# Side-chain changes in a minibinder for an archaeal amino-acid acetyltransferase

Target, an amino-acid acetyltransferase from Archaea: MDFDIRKATQADLKDIKTILSFYYLDTENVEKNLPEFIVAQTNNKIIGCACLDLGDVVELRSIAILPSYRNKGVGSKLVDIILKRAQDLTDIVYLRTTSPVFFEKKGFKSLQNSEKKIIWKDCAQCDKYDICRQTVMKMERTLK

Starting minibinder: GEEETIEELIERYVEKMSEKGIDIDKEDVEEAVEIMLEDESEEEVKRALKELIEYREEHFHGKSRVIILDD

Modelled complex:
Amino acid sequence: MDFDIRKATQADLKDIKTILSFYYLDTENVEKNLPEFIVAQTNNKIIGCACLDLGDVVELRSIAILPSYRNKGVGSKLVDIILKRAQDLTDIVYLRTTSPVFFEKKGFKSLQNSEKKIIWKDCAQCDKYDICRQTVMKMERTLK
Amino acid sequence: GEEETIEELIERYVEKMSEKGIDIDKEDVEEAVEIMLEDESEEEVKRALKELIEYREEHFHGKSRVIILDD
């Protein structure tokens, strides 16, 4: 399948929010983080996105591919590009995912579940913490 | 009937998530489905939705900043 990956623009905002909302992923910070969003595009439509959140910790987040476009290399390409960006900016990048096997192949290592409460206040304050299946993972810069 | 329509699959996805305390906006689901139908057959979109529903049953998470990616 032919697709391109590019930086998001303001014109992509609604489409990004649609993809994230479809999966019940956070849309509250899309406008703030838009400069760090990339999108996957085919036939003039957005089918996936990814973001690097440059907060207190640097986090790979807001990654989603519309279901019928999965398993075609789109997610892998999005992640490879955003990780290259992360390695230019920080020694450590984190993520929280229900797909830990995918990110292990990208070089991430899983952390203990208790780390979620330590690293993120939203996990420390989450009423669904005990049933959440998200794995916390990190990747450290290889230049160490 | 015997075969779920796309509209029935959309409703089942929203209902299953609501049973877990996750309130997904049906209009956002409808929009995402319309995007997929531009390039994919109705049969492929139905299959993808069924796989998603099964995935979300097993991989529950609260509102999160984090991806669902199986590529």

All structures and binding effects described here were computed rather than measured.

## I35V and E58T

Binder I35 lay against target K45 and L66, and the E58 backbone hydrogen-bonded to target R133. With I35V and E58T, predicted engagement was preserved, and the starting design remained the baseline, the best so far. Valine kept both neighbors, suggesting that a smaller branched group sufficed, while T58 only grazed R133.

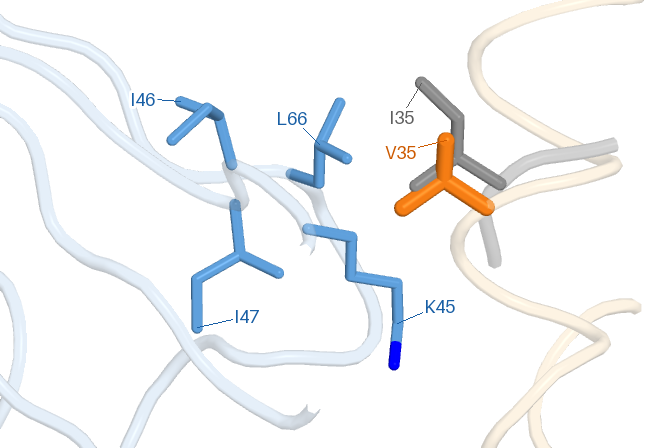
I35V near target K45 and L66, with the old side chain gray, the new one orange and target residues blue. In every panel, a dashed line is a polar contact in that particular model; the description keeps to bonds found in a majority of the models.

## I24L and M36R

Binder I24 touched target Y24, and M36 covered target L66 through Y69. Together, I24L and M36R seemed strongly unfavorable to predicted binding. The binder shifted, bringing L24 to target S21 and F22, and R36 to Y23 and Y24. Arginine may have suited methionine's largely nonpolar site poorly, although neither change was tested alone.

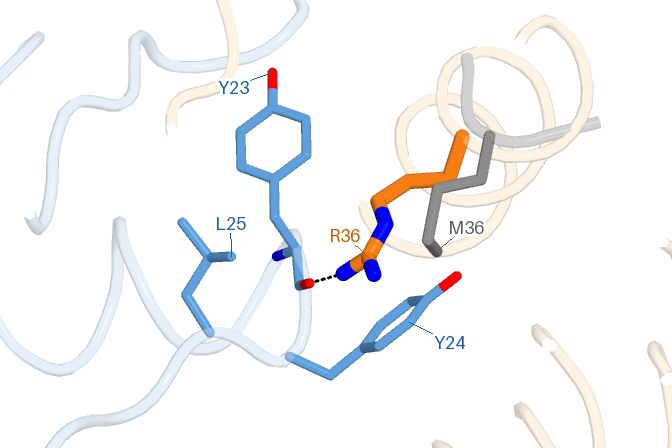
M36R near target Y23, Y24 and L25, with the old binder superimposed on the new pose.

## F60P and V66I

Binder F60 touched target K128 and I131 and shared a backbone hydrogen bond with R133; V66 met target T97. The F60P and V66I variant was predicted to be neutral. Proline kept the backbone bond, and I66 reached target L60, I63, L95 and F103, but this wider hydrophobic contact brought no net advantage.

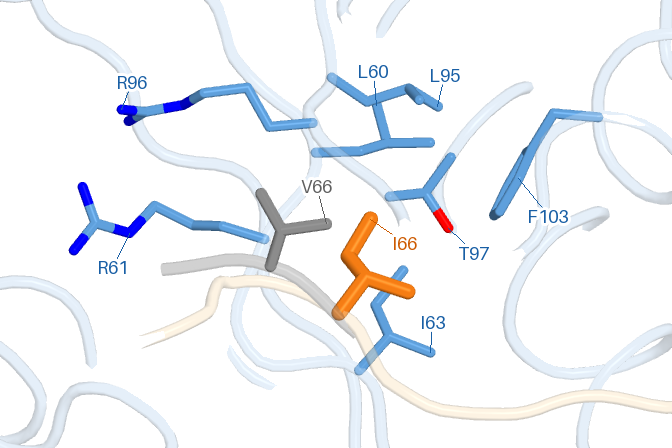
V66I among target L60, I63, L95, T97 and F103.

## S64L

Binder S64 only brushed target Y24 through D26 and Q134. S64L left predicted affinity about level. Leucine rested against target L25 and Q134 and formed a backbone hydrogen bond with D26. Binder Y55 lost its bond to the target T98 backbone, perhaps offsetting those gains.

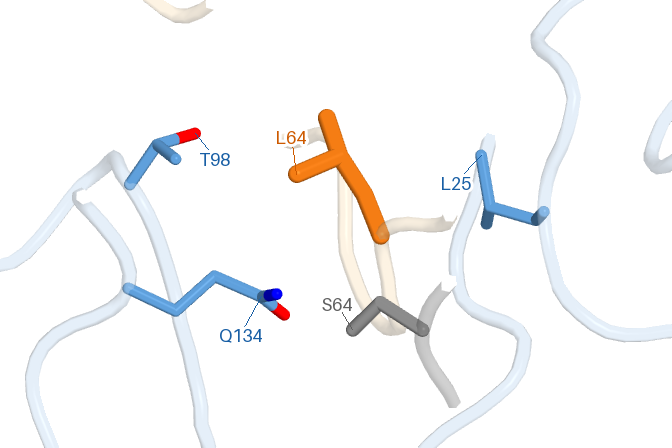
S64L beside target L25, T98 and Q134.

## D39E and E58F

Binder D39 hydrogen-bonded to target N43 and Y69 and formed a salt bridge with K45, while the E58 backbone bound target R133. Modelled binding decreased with D39E and E58F. E39 retained only N43, and F58 scarcely reached R133. Since replacing E58 had been tolerated earlier, a plausible cause was that the longer glutamate misplaced the carboxylate.

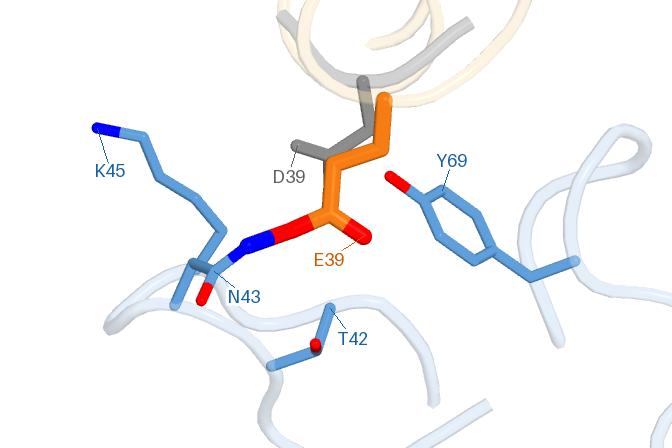
D39E near target N43, K45 and Y69.

## D39F and L69Y

Binder D39 held the polar cluster of target N43, K45 and Y69, whereas L69 hardly met target S99. With D39F and L69Y, predicted engagement was severely impaired. F39 lay against target K45 and L66, Y69 of the binder reached target R70, and binder E40 lost its salt bridge to K72. A phenyl ring could not reproduce aspartate's polar bonds, which probably contributed.

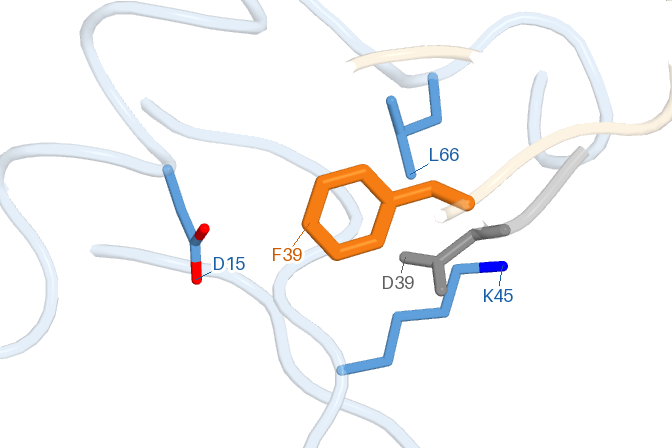
D39F near target K45 and L66, with the old binder superimposed on the new pose.

## A32V

Binder A32, in the second helix, touched target F22. A32V appeared favorable to predicted binding and entered the baseline. Valine kept F22 and also reached target L66. Its added methyl groups probably filled space between these hydrophobic side chains, outweighing the loss of binder contacts from D28 to S21 and L49 to F22.

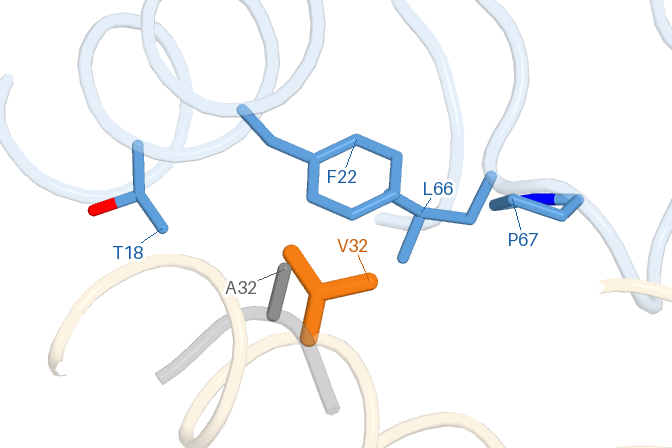
A32V beside target F22 and L66.

## F60P and R65H

In this baseline, binder F60 had no persistent partner. R65 formed salt bridges with target D26 and D122 but also lay near the positive R61 and R96. F60P with R65H was predicted to be beneficial, and both were carried forward. P60 met target I131 and R133, while H65 hydrogen-bonded to T98 and Q134. Relief of charge repulsion may have helped, though the histidine was never tested alone.

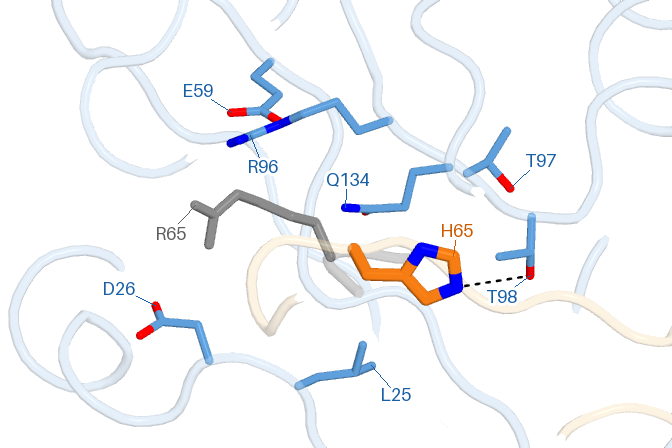
R65H near target L25, R96, T97, T98 and Q134.

## I68P

Binder I68 contacted target F102 and F103, and its backbone hydrogen-bonded to S99. I68P left predicted affinity essentially unchanged. Proline gave up those partners but touched target Y23 and made a backbone bond to R70, so the loop apparently found a comparable arrangement.

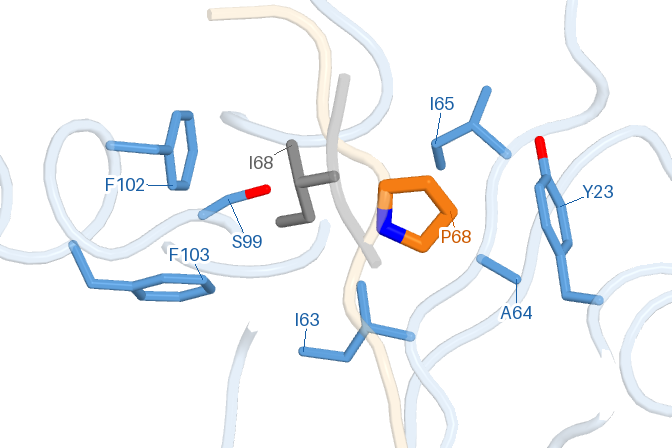
I68P with target Y23, S99, F102 and F103.

## V32E and K63S

Binder V32 sat against target F22 and L66, and K63 lay along target Y24 and D26. Modelled binding fell sharply with V32E and K63S. The binder moved, E32 bonded to target K45 and S68, and S63 turned to R96 and Q134. A carboxylate at a hydrophobic site may have forced the rearrangement, although the serine could have shared responsibility.

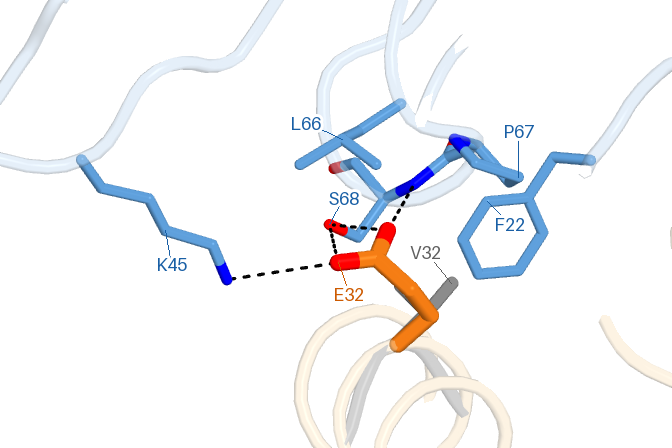
V32E near target F22, K45, L66 and S68, with the old binder superimposed on the new pose.

## E31I and I67M

Binder E31 touched target T18 and paired with K14, close to the like-charged D15; I67 rested on target Y23 and L25. With E31I and I67M, expected engagement was preserved. I31 kept T18, and M67 kept the isoleucine's contacts. Losing an attraction and a repulsion together may have left position 31 in balance.

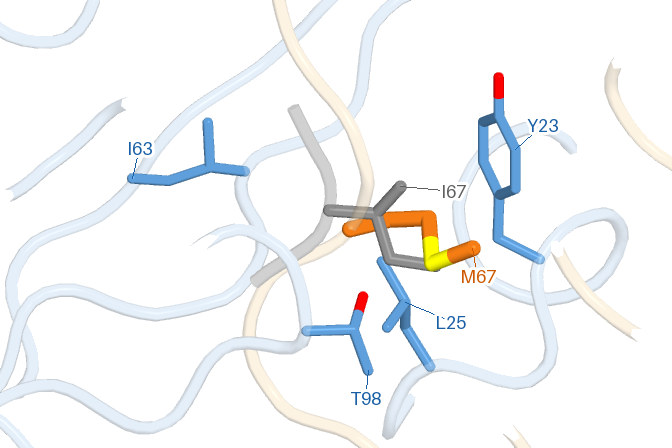
I67M beside target Y23, L25 and I63.

## D28P and E40D

Binder D28 hydrogen-bonded to target S21, and E40 touched target S68. D28P with E40D seemed inconsequential for predicted binding. Proline met S21 without the hydrogen bond, while D40 gained one to S68. The bond from position 28 was apparently dispensable or compensated elsewhere.

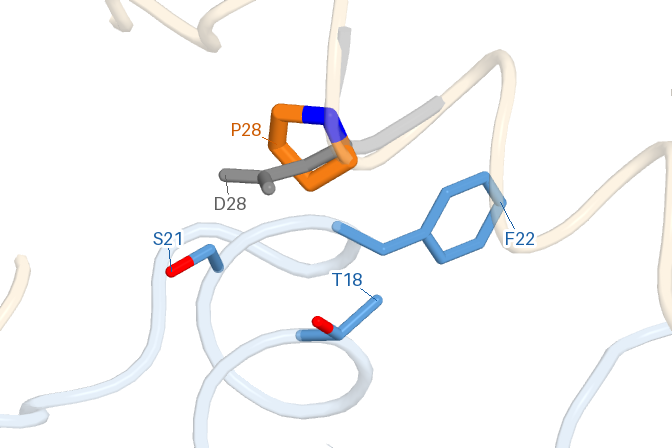
D28P near target T18, S21 and F22.

## I24K

Binder I24 lay against the rings of target F22 and Y24. I24K was predicted to be highly detrimental. Lysine hydrogen-bonded to target S21 and still touched F22, but lost Y24, and binder G21 and I22 parted from target K128. The new bonds probably could not repay the cost of placing a charge beside this aromatic surface.

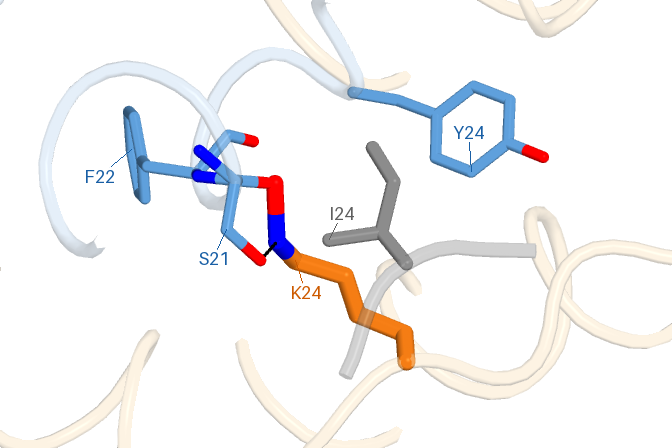
I24K near target S21, F22 and Y24.

## D28T and E51I

Binder D28 bonded to target S21, and E51 formed a salt bridge with target R70. D28T and E51I raised predicted affinity, and both joined the baseline. T28 fitted against target T18, S21 and F22, and I51 lay along R70. Close nonpolar contact may have been worth more than the polar bonds it replaced, but the contribution of each change was unresolved.

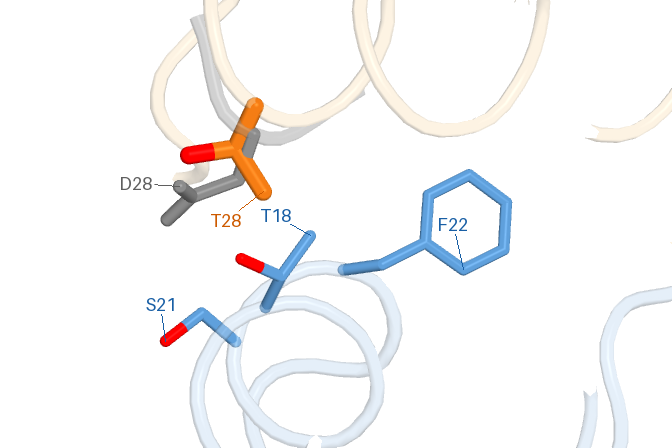
D28T beside target T18, S21 and F22.

## E40F and I67M

Binder E40 touched target S68 and paired with K72, while I67 contacted target Y23 and L25. Modelled binding dropped steeply with E40F and I67M. The pose shifted, F40 found no lasting partner, and M67 moved to target I63 and F103. Because I67M had been tolerated in an earlier variant, replacing the acid with a bulky ring was the likelier cause.

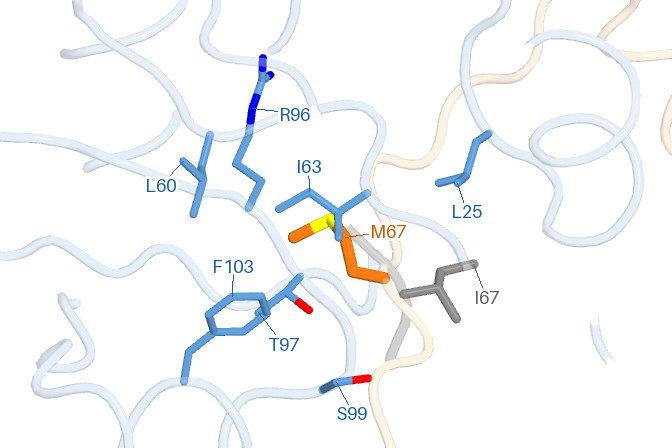
I67M near target L25, I63, S99 and F103.

## E38Y and D39N

Binder E38 and D39 both formed salt bridges with target K45, and D39 also bonded to N43 and Y69. With E38Y and D39N, predicted engagement was greatly impaired. Y38 still touched K45, and N39 kept the hydrogen bonds, but both salt bridges vanished. This suggested that the site needed negative charge as well as hydrogen bonding.

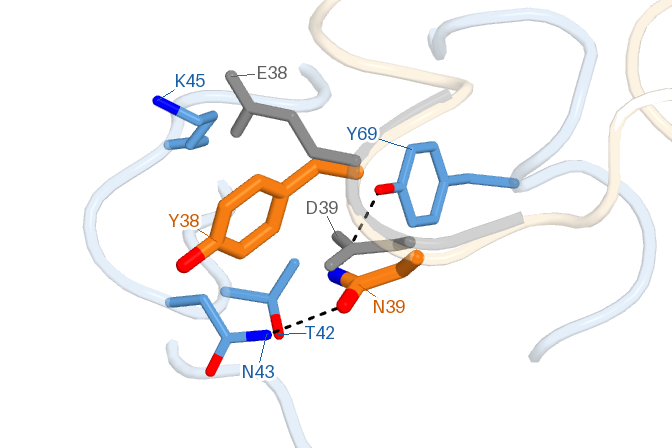
D39N and E38Y near target N43, K45 and Y69.

## T28H and I68M

Binder T28 contacted target T18, S21 and F22, and I68 met target I63, F102 and F103. T28H with I68M appeared strongly unfavorable to predicted binding. H28 bonded to S21 but lost F22, while M68 exchanged I63 for G75. Binder Y13 also lost its packing against F22, and D39 its bond to target N43. The bulkier histidine may have disturbed the helix's fit, though the contacts did not single out either change.

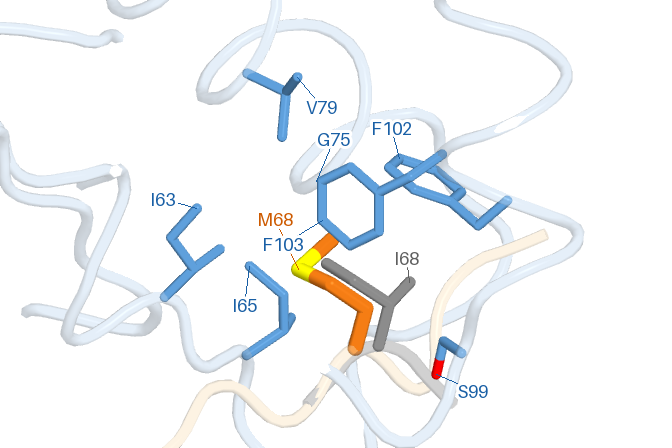
I68M among target I63, G75, F102 and F103.

## What the predictions favor for this target

The best design carried D28T, A32V, E51I, F60P and R65H. It had a confidently modelled interface and far stronger predicted binding than the starting design.

Final sequence: GEEETIEELIERYVEKMSEKGIDIDKETVEEVVEIMLEDESEEEVKRALKILIEYREEHPHGKSHVIILDD

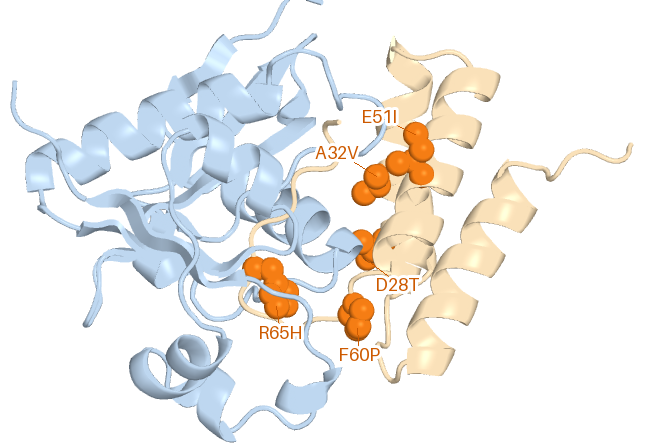
The final complex, with the target pale blue, the binder pale orange and side chains differing from the start as orange spheres.

The predictions favored close, mostly nonpolar coverage of target F22, Y24 and L66, supplied by binder Y13, I22, I24, V29, V32, I35, M36 and L52. Valine at position 32 was the only gain traced to a single change. Threonine at 28 and isoleucine at 51, beside target R70, helped as a pair. Variants with a charge at 24, 32 or 36 fared much worse, even when they formed new hydrogen bonds.

Next to that patch, the predictions favored acids at binder positions 38 to 40, facing target K45 and K72. Every variant that replaced D39 lost ground, although each carried a second change. Position 40 tolerated aspartate, whereas variants with aromatic residues in this stretch did poorly.

Binder Y55 and R56 supplied hydrogen bonds to target T98 and Y23. In the following loop, the predictions favored P60 together with H65, which removed an arginine from beside target R61 and R96, although H65 was not among the final model's clear contacts. Nonpolar residues at 66 to 68 covered target L25, I63, F102 and F103, but added bulk at 64 or 66 brought no evident benefit.